# Shaping a minibinder against a Bacillota exonuclease

The starting design is a 66-residue minibinder that rests its N-terminal loop and first two helices against an exonuclease from Bacillota.

Target sequence, possibly a single domain: MNYVVIDLEMCKVPKMYRNKMYKYATEIIEIGTVLLNEDFRQIATLRQYVHPEYGVLDHYISNLTGIQNVQIKNAPLLEEALKHLTNWLGDREYKIFAWSECDFAQLRREIKSKQIEDE

Starting binder: MEIIYLRSEDGNGVVQRFAEKVRRYLKRKGASRETRARILMMLITLNEEGKLDFEEVFETIKELLK

The binder's loop forms backbone hydrogen bonds with target I96 and A98. Helix 1 lies against target W99 and offers positive charges to target D7, E9 and D103. Helix 2 covers a hydrophobic patch that includes target V5, V34, F40 and F97.

All structures and binding changes here come from computation, not experiment. Each round alters the best design so far, called the incumbent. Residues belong to the binder unless marked as the target's.

## Round 1

Problem: What follows from E to S at position 2, E to G at position 20 and E to Y at position 34? E2 grazes target I96, E20 hydrogen-bonds to target S100, and E34 rests against target Q42.

Solution: Predicted binding barely moves, so the starting design stays. S2 and G20 make no lasting contact, while Y34 spreads over target L36, R41 and Q42. Gains and losses may cancel.

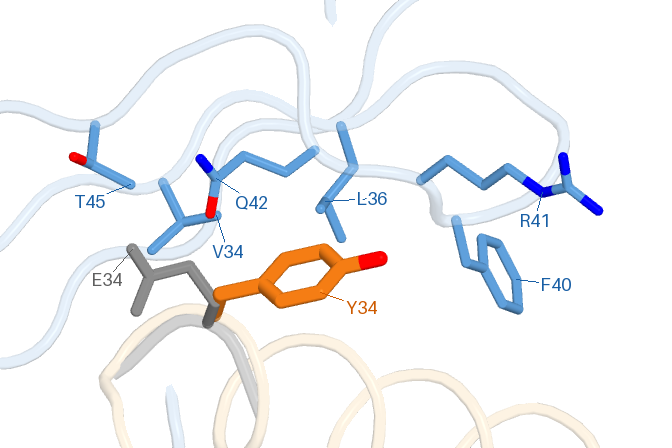
E to Y at position 34, with the old side chain gray, the new one orange, and target residues including L36, R41 and Q42 blue. The close-ups each come from a single predicted structure, whose polar contacts are dashed; a bond that most other predictions lack is treated as absent in the text.

## Round 2

Problem: In helix 1, E20 hydrogen-bonds to target S100 and K27 forms salt bridges with target D7 and E9. How do E to P at position 20 and K to R at position 27 fare?

Solution: They are predicted to diminish binding and are dropped. No reliable bound arrangement emerges. Proline is the likelier cause, since it interrupts a helix's backbone hydrogen bonding.

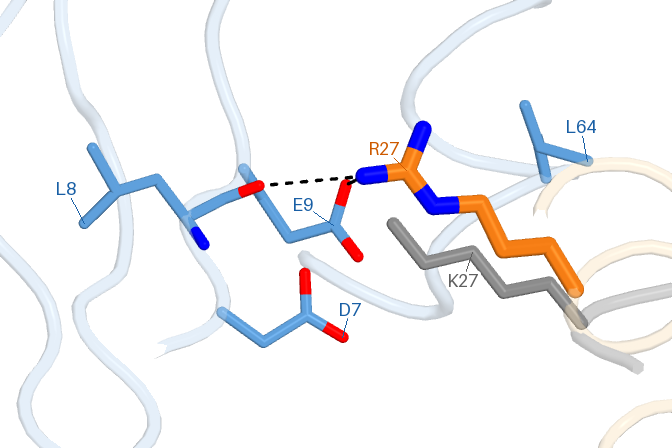
K to R at position 27, near target D7, E9 and L64.

## Round 3

Problem: What about L to V at position 6 and A to I at position 37? L6 brushes target A98 and W99, while A37, in helix 2, meets target V5 and V34.

Solution: The incumbent remains, with predicted binding about level. V6 makes a backbone hydrogen bond to target I96, but I37 loses target V34. Contacts also shift elsewhere, suggesting an even trade.

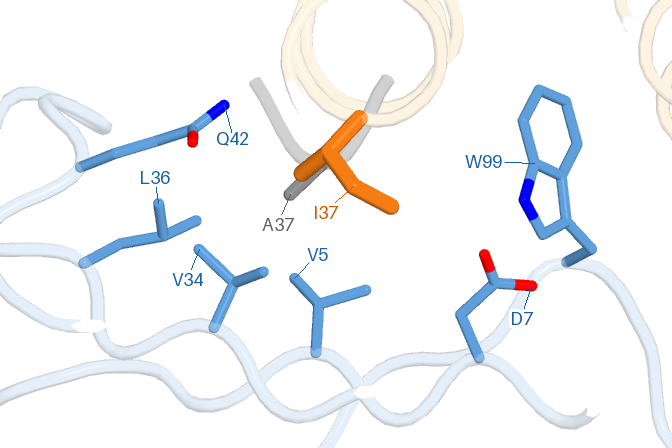
A to I at position 37, near target V5, V34 and L36.

## Round 4

Problem: E2 only skims target I96, as M42 does target F40. Do E to Q at position 2 and M to F at position 42 matter?

Solution: They are predicted to leave binding much the same and are not kept. Both new side chains remain marginal contacts, which probably limits their influence.

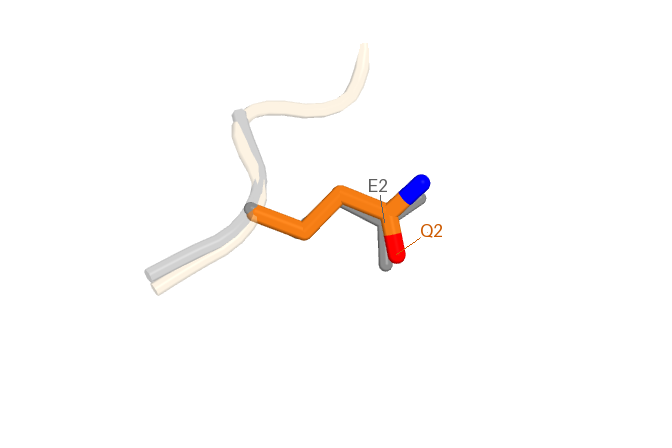
E to Q at position 2, with no target residue close enough to draw.

## Round 5

Problem: What comes of M to G at position 1, R to Y at position 23 and L to K at position 40? M1 touches target I96, R23 engages target D7, L8, W99 and D103, and L40 lies against target A98 and W99.

Solution: This set is predicted to diminish binding sharply and is discarded. The binder cannot be placed with confidence. Burying lysine's charge at a hydrophobic site is a plausible cause, though no substitution is tested alone.

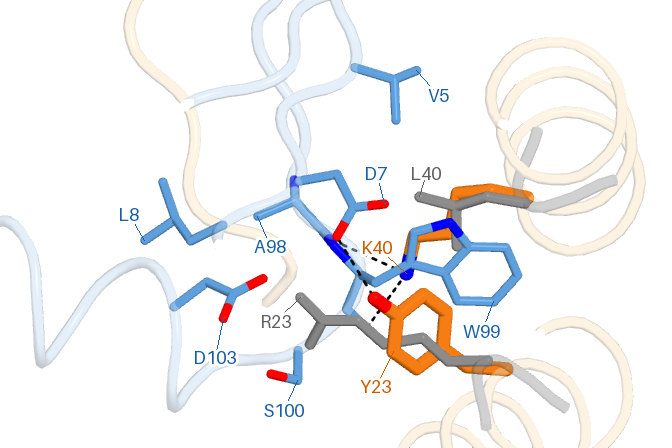
R to Y at position 23 and L to K at position 40, near target D7, A98 and W99.

## Round 6

Problem: L6 lightly touches target A98 and W99, and K27 pairs with target D7 and E9. What happens with L to P at position 6 and K to R at position 27?

Solution: The pair is predicted to boost binding and enters the incumbent. P6 settles against target W99, while R27 pairs with target E9 and reaches target L64. R33 and R36 also gain salt bridges to target E9. Proline may steady the loop while arginine extends the contact surface. R27's presence here further implicates P20 in round 2.

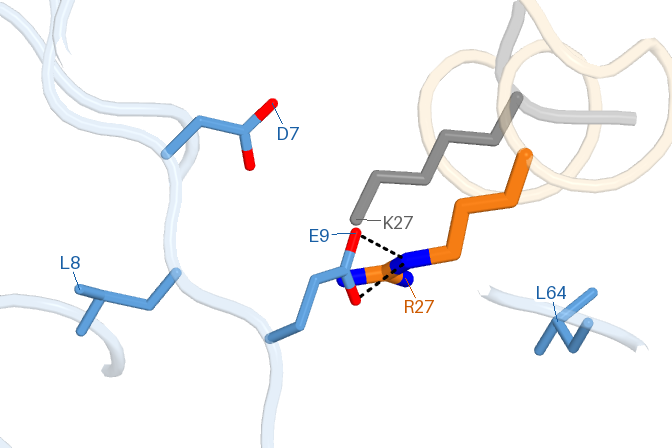
K to R at position 27, beside target D7, E9 and L64.

## Round 7

Problem: How do Y to E at position 5, R to W at position 38 and L to T at position 40 fare? Y5 contacts target S100 and E101, R38 hydrogen-bonds to the backbone of target F40, and L40 covers target F97, A98 and W99.

Solution: Predicted binding is greatly diminished, and the incumbent stands. With no dependable complex, the reasons are guesses: E5 may repel target E101, and threonine may be too small and polar to replace L40.

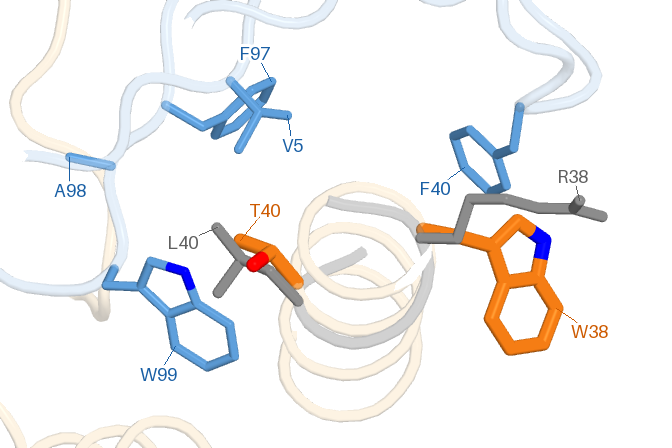
L to T at position 40 and R to W at position 38, near target F40, F97 and W99.

## Round 8

Problem: P6 rests on target W99, R23 bridges target D7 and D103, and R38 bonds to the backbone of target F40. What follows from P to A at position 6 and R to I at both positions 23 and 38?

Solution: These substitutions are predicted to diminish binding severely and are set aside. No convincing placement is found. Isoleucine cannot supply either arginine's polar bonds, which may contribute.

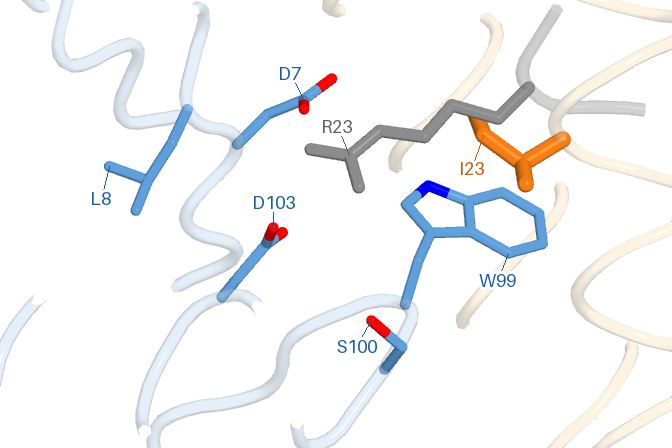
R to I at position 23, near target D7, W99 and D103.

## Round 9

Problem: What do Y to R at position 5 and L to T at position 43 do? Y5 lies against target S100 and E101, and L43 against target W99.

Solution: They too are predicted to diminish binding steeply and are dropped. The bound arrangement is uncertain. Both charges tried at position 5 accompany large losses, hinting that the ring matters, although lost packing at position 43 could also be responsible.

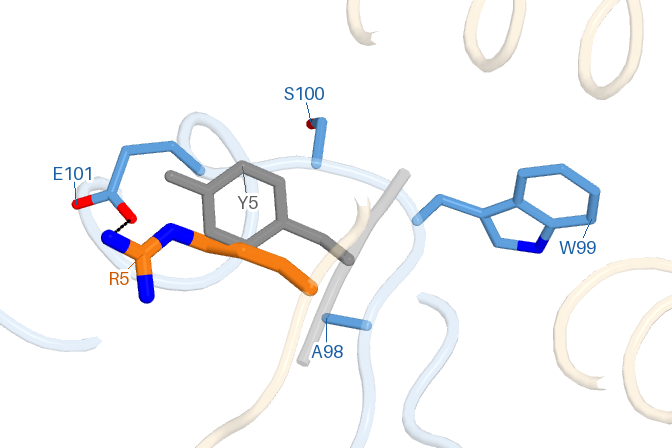
Y to R at position 5, near target W99, S100 and E101.

## Round 10

Problem: M1 contacts target I96, R27 target E9 and L64, and A37 target V5 and V34. What results from M to I at position 1, R to L at position 27 and A to W at position 37?

Solution: Binding is predicted to diminish, so the incumbent stays. I1 keeps its contact, L27 loses the salt bridge, and W37 adds target L36 and a hydrogen bond to target Q42. Despite those additions, tryptophan may crowd helix 2, where R33 loses bonds to target D7 and E9.

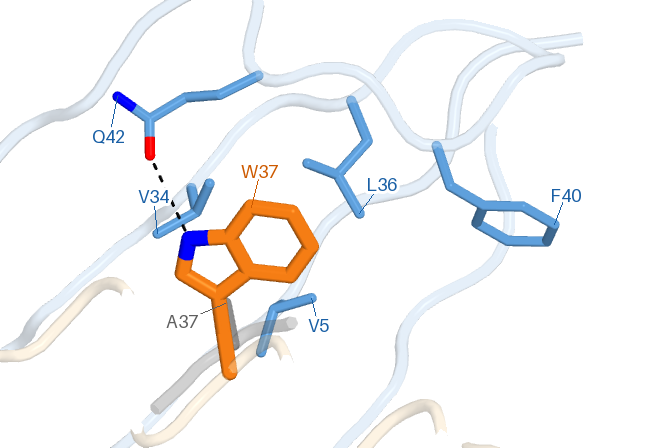
A to W at position 37, near target V5, V34, L36 and Q42.

## Round 11

Problem: What is the effect of R to K at position 28 and L to F at position 40? R28 grazes target L64, and L40 sits against target F97, A98 and W99.

Solution: The pair is predicted to diminish binding and is not kept. K28 has no stable contact, while the binder's F40 retains leucine's partners and adds target V5. These contacts do not explain the loss, though the rigid ring may fit less comfortably.

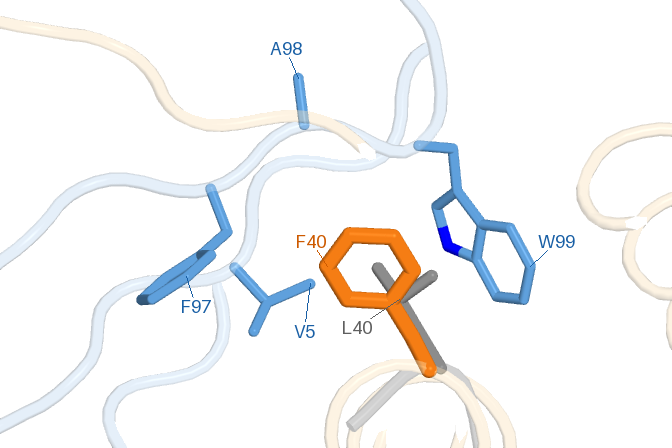
L to F at position 40, near target V5, F97, A98 and W99.

## Round 12

Problem: R23 pairs with target D7 and D103, and M41 nestles among target Y3, V5, F40 and F97. How do R to Y at position 23 and M to I at position 41 fare?

Solution: Little change in binding is predicted, and the incumbent holds. Y23 hydrogen-bonds to target D7 and leans on target W99, apparently making up for the lost salt bridges. I41 loses only target F97. Tolerance of Y23 makes it a less likely culprit in round 5.

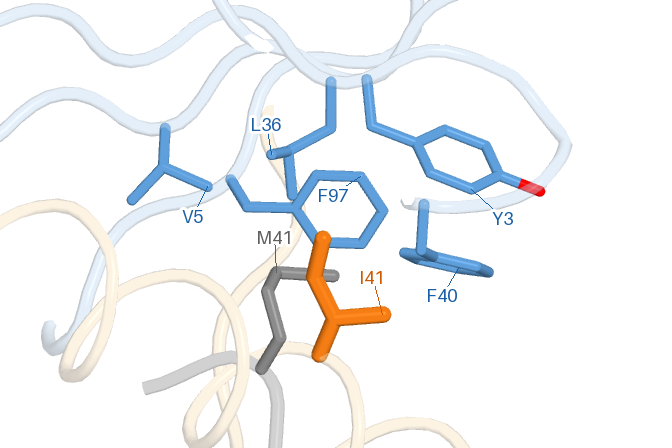
M to I at position 41, near target Y3, V5, F40 and F97.

## Round 13

Problem: What about E to K at position 2, R to L at position 27 and I to V at position 39? E2 skims target I96, R27 engages target E9 and L64, and I39 skims target W99.

Solution: Predicted binding holds steady, and nothing is carried forward. K2 and V39 remain peripheral. L27 keeps target L64 while R23 picks up target E9, perhaps compensating. This shifts suspicion in round 10 toward W37.

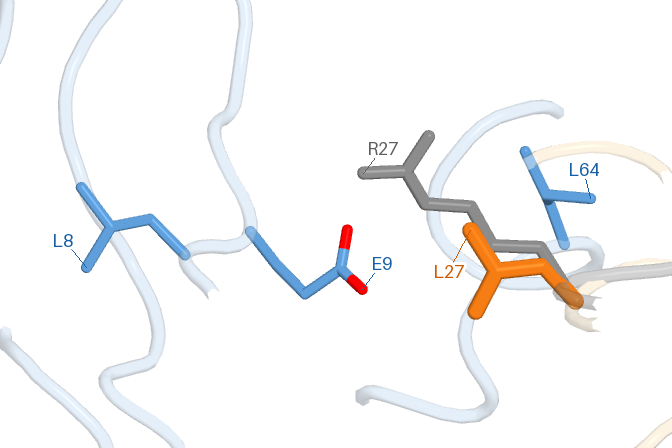
R to L at position 27, near target L8, E9 and L64.

## Round 14

Problem: What follows from I to Y at position 4, R to Y at position 23 and M to I at position 42? I4 lies against target K95 and F97, R23 bridges target D7 and D103, and M42 has no lasting contact.

Solution: Together they are predicted to boost binding, giving a new incumbent. Y4 preserves the loop's packing and backbone bonds, Y23 again engages target D7 and W99, and I42 reaches target F40. Y5 also gains target F104. Broader hydrophobic packing may explain the gain, but the credit cannot be divided.

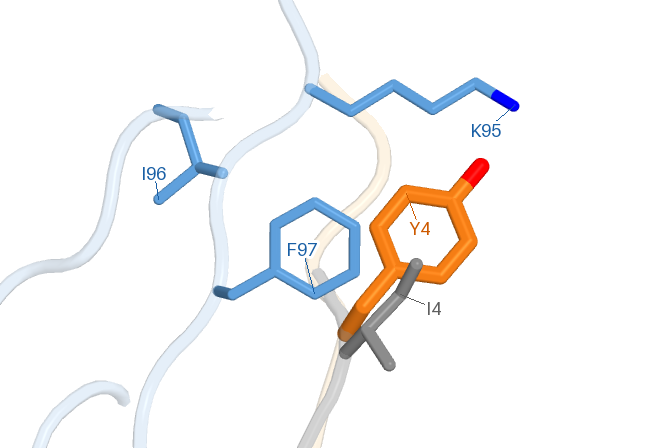
I to Y at position 4, near target K95, I96 and F97.

## Round 15

Problem: A37 faces target V5 and V34, and M41, one turn along, meets target Y3, V5, F40 and F97. What do A to V at position 37 and M to F at position 41 do?

Solution: They are predicted to diminish binding greatly and are discarded. Both new residues reach target L36, but R38 loses its hydrogen bond to target F40, and L40 loses target F97. Since the larger isoleucine is tolerated at position 37, phenylalanine or the combined bulk probably disturbs the helix's fit.

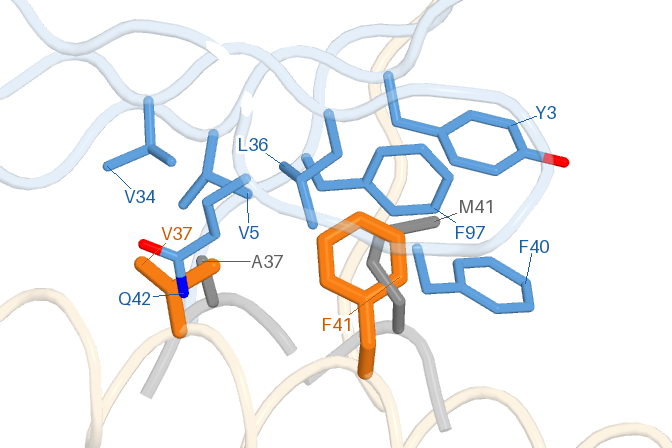
M to F at position 41 and A to V at position 37, near target V5, L36 and F40.

## Round 16

Problem: How do I to L at position 3, I to M at position 44 and K to R at position 51 fare? I3 touches target F104, I44 touches target F97, and K51 has no regular partner.

Solution: A boost in binding is predicted, and all three join the incumbent. L3 spans target I96 and F104, M44 keeps target F97, and R51 stays unengaged. A closer hydrophobic fit may outweigh L43's lost contact with target W99.

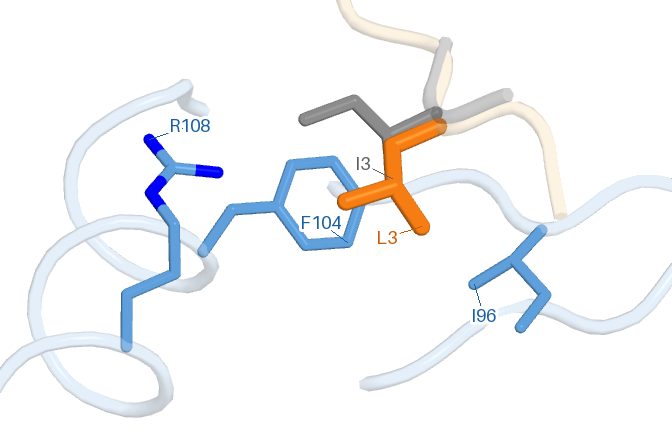
I to L at position 3, near target I96, F104 and R108.

## Round 17

Problem: M1 rests against target Y94 and I96, and E2 brushes target I96. What comes of M to G at position 1 and E to P at position 2?

Solution: The substitutions are predicted to boost binding and are kept. G1 gives up methionine's contacts, and P2 remains marginal. L43 regains target W99 as L40 loses target F97. The contacts offer no clear explanation, though proline might stiffen the loop.

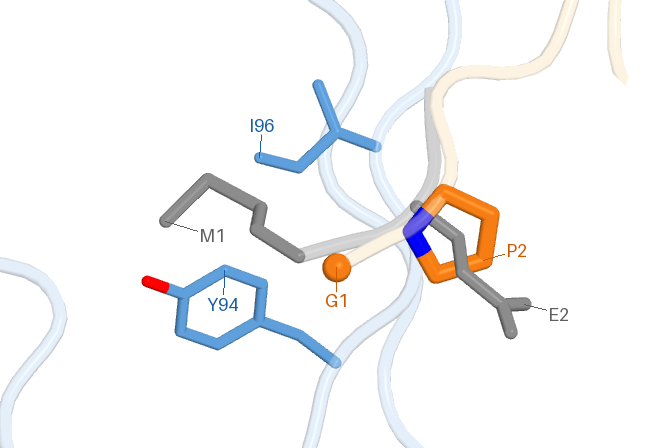
M to G at position 1 and E to P at position 2, near target Y94 and I96.

## Round 18

Problem: Neither N47 in helix 2 nor E56 in helix 3 consistently touches the target. What happens with N to L at position 47 and E to K at position 56?

Solution: Predicted binding is essentially unchanged, and the incumbent stays. The replacements also miss the target, which likely explains the result.

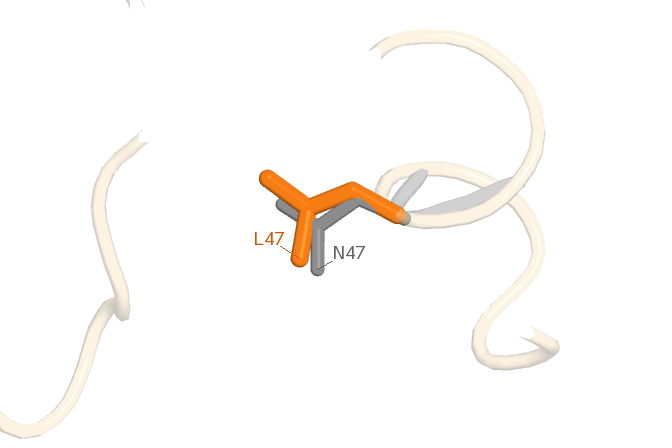
N to L at position 47, with no target residue close enough to draw.

## What the predictions favor

The best design is the incumbent from round 17, which accumulates the substitutions of rounds 6, 14, 16 and 17. It is predicted to bind far better than the start, and its interface is modelled with confidence.

Final binder: GPLYYPRSEDGNGVVQRFAEKVYRYLRRKGASRETRARILMILMTLNEEGRLDFEEVFETIKELLK

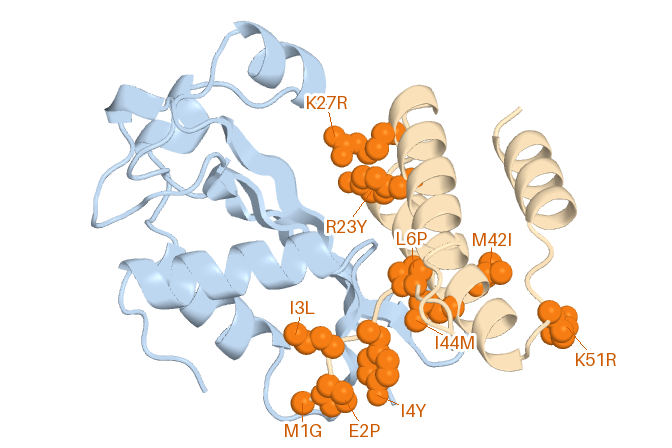
The final complex, with the target pale blue, the binder pale orange, and side chains that differ from the start as orange spheres.

In the binder's loop, the predictions favor hydrophobic and aromatic residues. L3, Y4 and Y5 together cover target I96, F97 and F104, while position 4 supplies backbone hydrogen bonds. Target W99 is a hub, surrounded by the binder's P6, A19, V22, Y23, L26, L40 and L43.

At the target's acidic patch, they favor positive charges and hydrogen-bond donors. R27, R33 and R36 pair with target E9, E30 and D7, respectively. Position 23 accepts arginine or tyrosine, and position 27 tolerates leucine when R23 is present.

Along helix 2, they favor a small residue at position 37, leucine at 40 and 43, and moderately sized hydrophobic side chains at 41, 42 and 44. They disfavor proline at position 20, charge at 5, polar residues at 40 or 43, and aromatic bulk at 37, 40 or 41, although each of these warnings rests on substitutions made in combination.